# Mutations in a minibinder against a Shewanella acyl carrier protein

The target is acyl carrier protein from an unclassified Shewanella.

Target sequence: MTINDVTNFIIDYVRQHLEDDSQIIDENCNFVSTGYLDSFAILSLIMTLESQYEIKFAPSELAESELQVIGNLAQVVVNKIAGRD

Starting binder sequence: SPSSELSSEEPLIYFLLENPPDRERSVRRFVRDVGKNPPERIAAFIARIEPLIERVEEILRNPGLSPERREALRELRRDLRAIVRLLRRKQRQ

Predicted structure:
């Protein structure tokens, strides 16, 4: 599982919630400060990542502003996958 | 330690309180997105949400909460409970 695979998964999730495909979404997008995802959409994203990749986020991590940027979140997912194995 | 585990959910609860969802629409969207999964994954999502509800209920037992904080926590509990109830319905098809 590459960082590009995870990054694209998260991008597709965010785009699905916009209902407007004119927005360019890349790894530098902060899906909280943009307002693209509300809190429950963020929660479902995190839980989907936990289920899809068989990883766990600590609740304190979910509050960190760093993880609100797609590329940073994707890197944490990749690191957790590697640490699991 | 049990008190460590219970307090560990607290940062997520405060994040949810500070970024309140758009009420019923956000609940329906959550259930739609998560409910597309197979029943065993839906069960995992429910198991992830239930500790949040338990922690909210514990915080609500604090008589020192401000009326605003108490109301916000009650709304969050209501929404999380609705999510679990609706997901269980989808799990049963």
């Amino acid at each position: 599982m590459t960082i590009n695979d995870v990054t694209n998964f998260i991008i597709d999730y965010v785009r699905q919630h916009l209902e407007d495909d004119s927005q360019i979404i890349d790894e530098n997008c902060n899906f909280v400060s943009t307002g693209y995802l509300d809190s429950f959409a963020i929660l479902s994203l995190i839980m989907t990542l936990e289920s899809q990749y068989e990883i766990k986020f600590a609740p304190s991590e979910l509050a960190e502003s760093e993880l609100q940027v797609i590329g940073n979140l994707a890197q944490v997912v990749v690191n957790k996958i590697a640490g699991r194995d | 330690s049990p008190s460590s585990e219970l307090s560990s959910e607290e940062p997520l609860i405060y994040f949810l309180l500070e970024n309140p969802p758009d009420r019923e629409r956000s609940v329906r969207r959550f259930v739609r997105d998560v409910g597309k999964n197979p029943p065993e994954r839906i069960a995992a999502f429910i198991a992830r949400i239930e500790p949040l509800i338990e922690r909210v209920e514990e915080i609500l037992r604090n008589p020192g909460l401000s009326p605003e904080r108490r109301e916000a926590l009650r709304e969050l509990r209501r929404d999380l409970r609705a999510i679990v109830r609706l997901l269980r319905r989808k799990q049963r098809q």

All structures and binding outcomes here are computed predictions rather than measurements.

## 1. F45M+D79W+L80I

In the starting binder, the first incumbent, F45 in helix 3 lies against target M47, T48 and S51, while D79 and L80 in helix 4 touch target F40. The mutant scores below the incumbent. W79 still meets target F40, but I80 has no stable partner and M45 retains only target M47. Reduced packing may contribute, though the three effects cannot be separated.

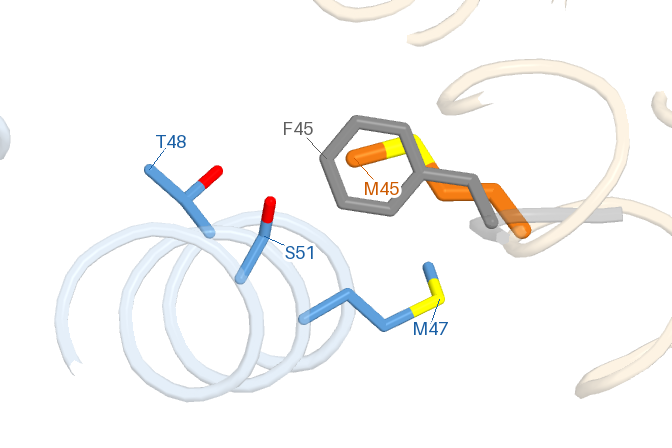
F45M with target M47, T48 and S51, showing the old side chain in gray, the new in orange and target residues in blue. In every panel, a dashed line is a polar contact in that particular model; only those that persist from model to model count as bonds in the text.

## 2. L12F+S26H+I49W

Binder L12 in helix 1 touches target P59 and L62. S26 in helix 2 hydrogen-bonds to target D38 and contacts F40, and I49 in helix 3 rests on target M47. The mutant is expected to be a far weaker binder. No reliable complex emerges, perhaps because the larger side chains crowd the interface.

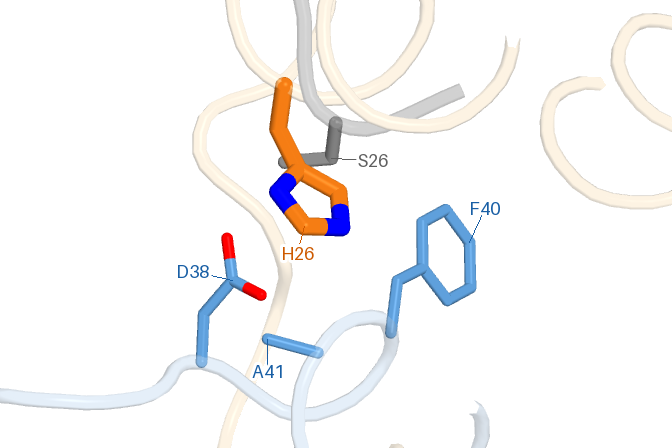
S26H with target D38, F40 and A41.

## 3. P51R

Binder P51, in helix 3, has no lasting contact with the target. The mutant scores about level with the incumbent and is not kept. Arginine finds no partner either, which probably explains the result, although binder F45 loses target T48.

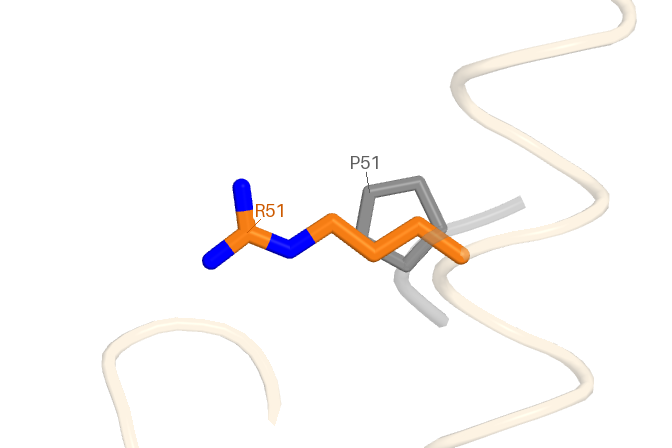
P51R, with no target residue near enough to draw.

## 4. S8W+R48H+I49V

Binder loop residue S8 grazes target P59 and S60. R48 and I49 in helix 3 both contact target M47, and R48 forms a salt bridge with target E50. A weaker binder is expected. The salt bridge disappears and the shorter V49 hardly reaches target M47. These losses seem to outweigh new contacts from binder W8, L12 and R29 to target P59, L43 and the H17 backbone, respectively.

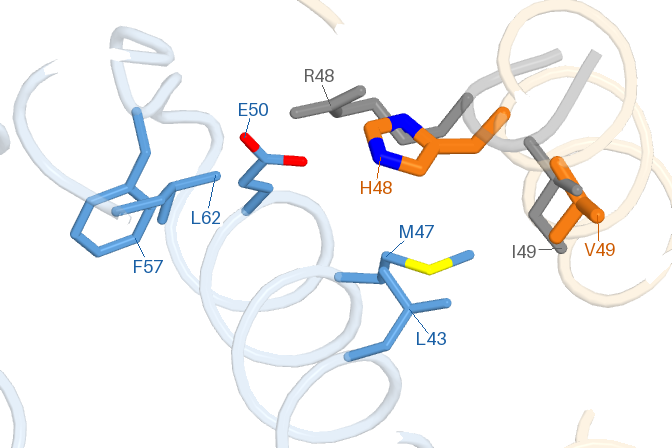
R48H+I49V with target L43, M47 and E50.

## 5. D33E+F45S+R48K

Binder D33 in helix 2 hydrogen-bonds to target H17, F45 covers target M47, T48 and S51, and R48 engages target M47 and E50. The mutant scores above the incumbent and replaces it. E33 hydrogen-bonds to target Y13, H17 and S44 and leans on Y13, while K48 preserves the packing and salt bridge. Glutamate's longer reach plausibly compensates for S45 touching only target M47 and binder P11 leaving target S60, but no mutation here is tested alone.

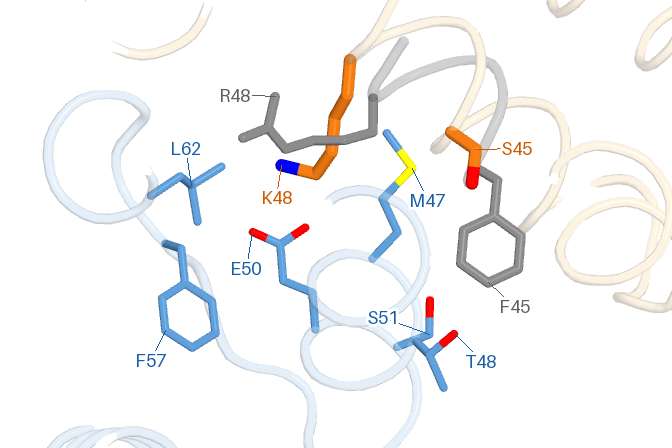
F45S+R48K with target M47, T48, E50 and S51.

## 6. N37F

N37, in the loop between binder helices 2 and 3, has no stable target partner. This mutant is expected to be a stronger binder and becomes the incumbent. F37 lies across target M47, T48 and S51, the patch binder F45 once covered. Burying that surface under a hydrophobic ring is the likely benefit.

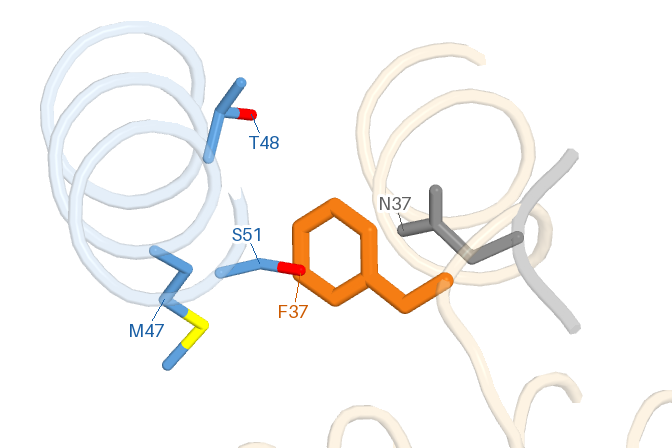
N37F with target M47, T48 and S51.

## 7. F15H+P21H+S45E

Binder F15 in helix 1 contacts target V32, I42 and A63, loop residue P21 meets target F40, and S45 touches target M47. The mutant scores far below the incumbent. Its placement on the target is uncertain. Imidazoles and a carboxylate may suit these hydrophobic partners poorly.

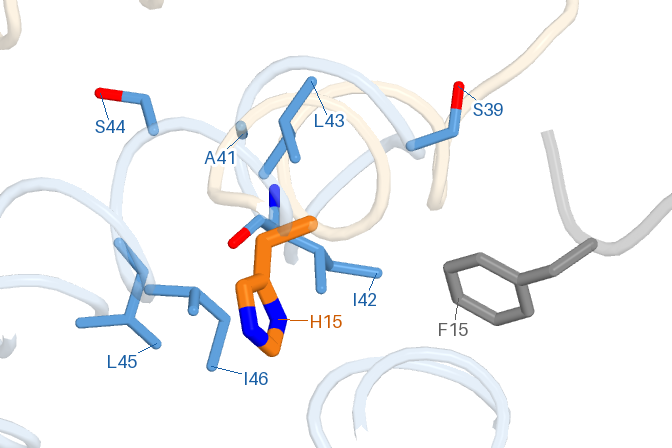
F15H overlaid on the incumbent's pose, with target S39, I42, L43 and I46.

## 8. S8N+R29N+I83R

Binder S8 skims target P59 and S60, and I83 in helix 4 rests on target F40. R29 in helix 2 lies against target H17, hydrogen-bonding to it and to the target Q16 backbone. A much weaker binder is expected. N8 remains peripheral, N29 bonds to the target H17 backbone, and R83 still meets target F40. However, the binder shifts, its N19 losing backbone pairing with target S39 and its F15 leaving target V32. A charge beside target F40, or the shorter side chain at 29, could cause this movement.

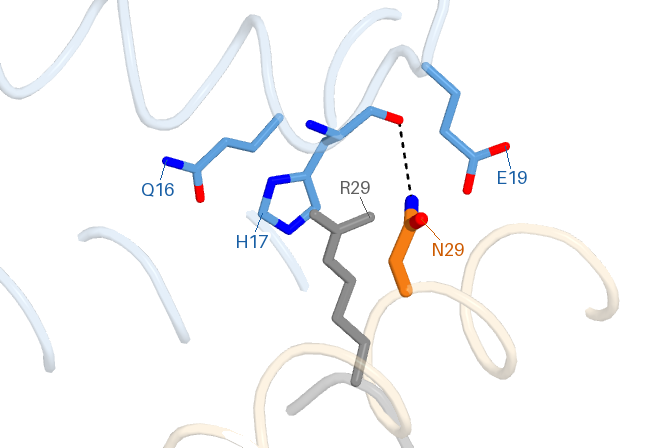
R29N with target Q16, H17 and E19.

## 9. I49A

Binder I49 sits against target M47. With alanine there, the design scores far below the incumbent. No dependable binding pose remains after this single change, suggesting that isoleucine's bulk supports either the contact with target M47 or the binder's own helix packing.

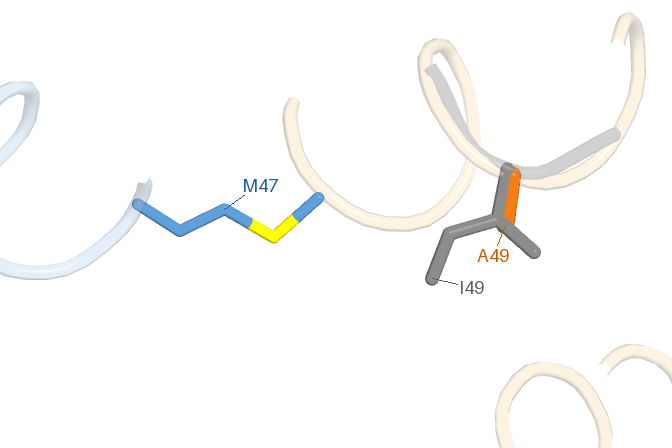
I49A overlaid on the incumbent's pose, with target M47.

## 10. S26K

Binder S26 hydrogen-bonds to target D38 and touches F40. The mutant is expected to be a weaker binder. K26 contacts both residues but loses the hydrogen bond and forms no salt bridge. A small, well-placed hydroxyl apparently serves this aspartate better than a long chain of opposite charge.

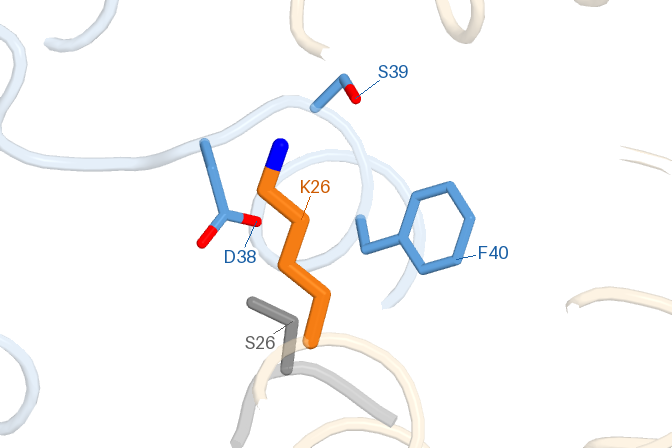
S26K with target D38, S39 and F40.

## 11. L12F+R41V+D79G

Binder L12 contacts target L62, R41 in helix 3 contacts target S51, and D79 contacts target F40. The combination scores below the incumbent. F12 adds target L43 and P59, and binder L16 and P21 also gain contacts, but V41 and G79 scarcely reach their partners and binder F37 loses target M47. Those losses, or glycine's tendency to loosen a helix, may outweigh the gains.

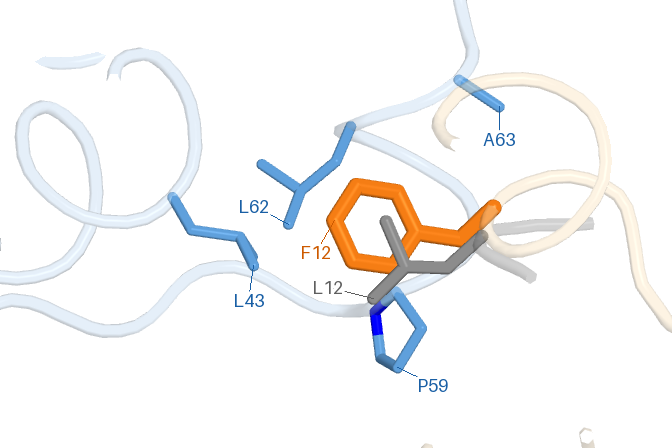
L12F with target L43, P59, L62 and A63.

## 12. F15L+F37Y+I83L

Binder F15 lies against target V32, I42 and A63, F37 against target M47, T48 and S51, and I83 against target F40. The expectation is a far weaker binder. L83 keeps its partner, but L15 makes only glancing contacts and Y37 leaves its patch, just brushing target S44. Losing packing at two sites probably accounts for the drop.

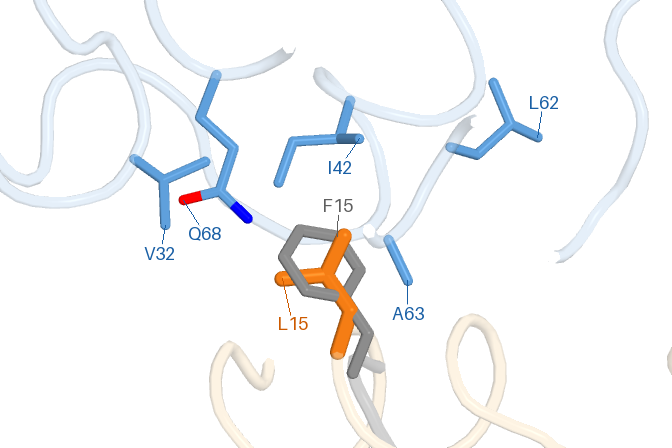
F15L with target V32, I42, L62, A63 and Q68.

## 13. F15I+P21H+I49L

Binder F15 touches target V32, I42 and A63, while P21 and I49 touch target F40 and M47, respectively. This mutant scores below the incumbent. L49 holds its contact, but I15 only grazes target S39 and I42, and H21 disengages. Binder N19 also loses its hydrogen bonds to target S39. New packing of binder P20 against target D38 and F40 seems insufficient to compensate.

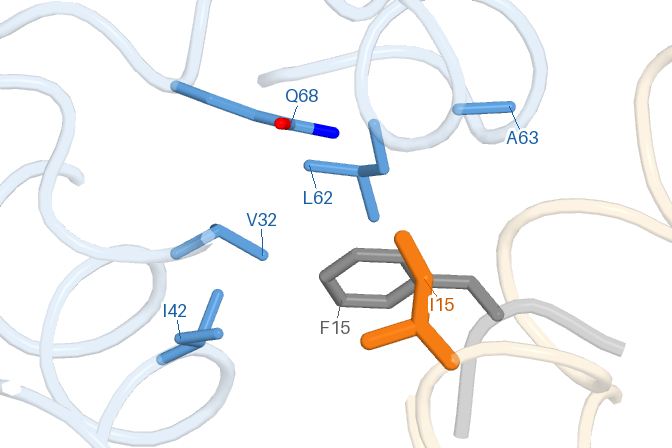
F15I with target V32, I42 and A63.

## 14. L12V+F15M+P20E

Binder L12 meets target L62, F15 meets target V32, I42 and A63, and loop residue P20 lightly touches target D38 and S39. Expected to be a stronger binder, the mutant becomes the incumbent. V12 contacts target P59 and L62, while M15 keeps target I42 and makes a backbone hydrogen bond to target S39. E20 bonds to both the side chain and backbone of that serine. This network may outweigh the like charge of nearby target D38, a lost hydrogen bond from binder N19, and lost packing of binder P21 and L76 against target F40. Each mutation's share is unresolved.

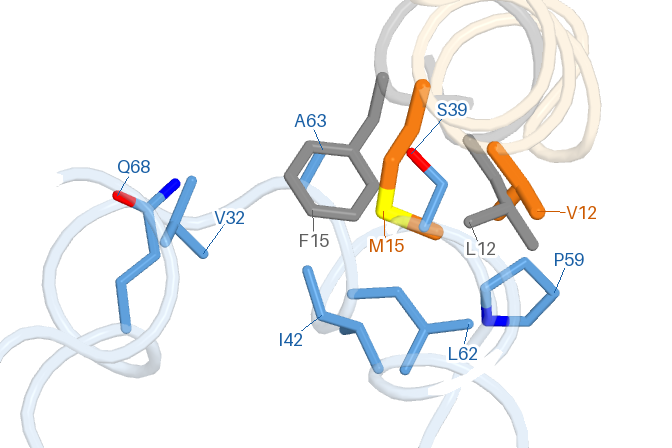
L12V+F15M with target S39, I42, P59 and L62.

## 15. E5P+S8A+L76M

Binder loop residue E5 has no persistent partner, S8 now rests on target P59, and L76 in helix 4 brushes target F40. The mutant scores below the incumbent. A8 retains its contact, and neither P5 nor M76 engages the target. Binder E20 loses its bond to the target S39 backbone, which may matter, but the local contacts explain little.

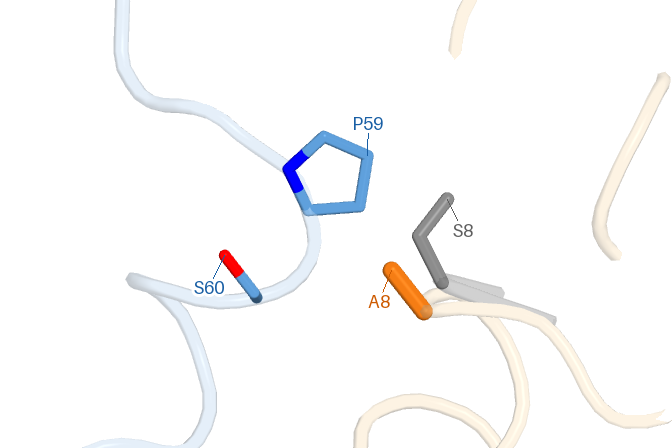
S8A with target P59 and S60.

## 16. R23Q+R41Y+L76K

Binder R23 in helix 2 and L76 both graze target F40, while R41 lies against target S51 and E54. The mutant is expected to be a much weaker binder. It cannot be placed reliably on the target, so contacts offer no explanation. Lysine at 76 might disturb the binder's hydrophobic packing.

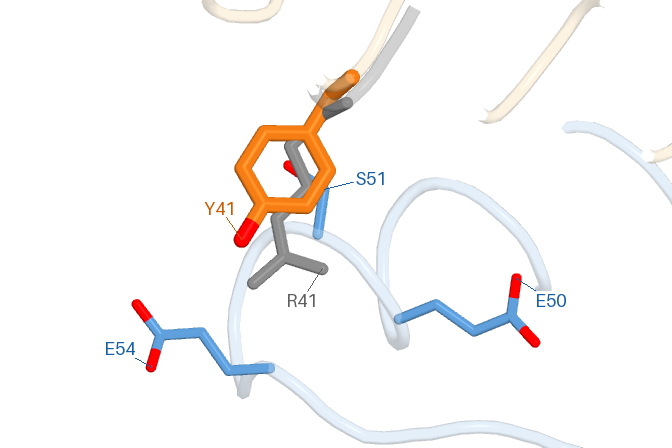
R41Y with target E50, S51 and E54.

## Final design

The best design is mutant 14, which carries L12V+F15M+P20E+D33E+N37F+F45S+R48K. It scores far above the starting binder, and its interface is predicted with confidence.

Final sequence: SPSSELSSEEPVIYMLLENEPDRERSVRRFVREVGKFPPERIAASIAKIEPLIERVEEILRNPGLSPERREALRELRRDLRAIVRLLRRKQRQ

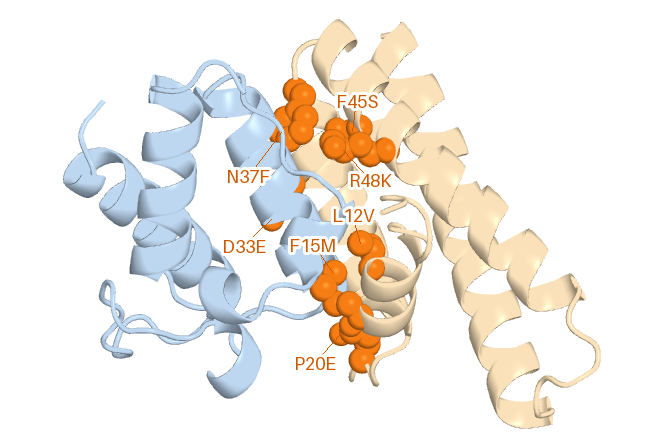
The final complex, with the target pale blue, the binder pale orange and side chains that differ from the start as orange spheres.

## What the target wants from a binder

The predictions favor hydrophobic cover along the target helix bearing F40, L43 and M47. Binder L16, V27, F30 and I83 surround target F40, while F30, F37 and I49 meet target M47. Single mutations give the clearest support for phenylalanine at 37, aliphatic bulk at 49, and serine at 26 bonding to target D38.

Evidence from combined mutations favors binder E33 reaching target Y13, H17 and S44, E20 bonding to target S39, and a positive side chain at 48 facing target E50. Nonpolar V12 and M15 appear to suit target P59, L62 and I42.

The predictions disfavor alanine at binder position 49 and lysine at 26. Less certainly, they argue against histidine, leucine or isoleucine at 15, tyrosine at 37, new charges at 45, 76 or 83, and changes that sacrifice hydrogen bonds to target S39 without replacing them.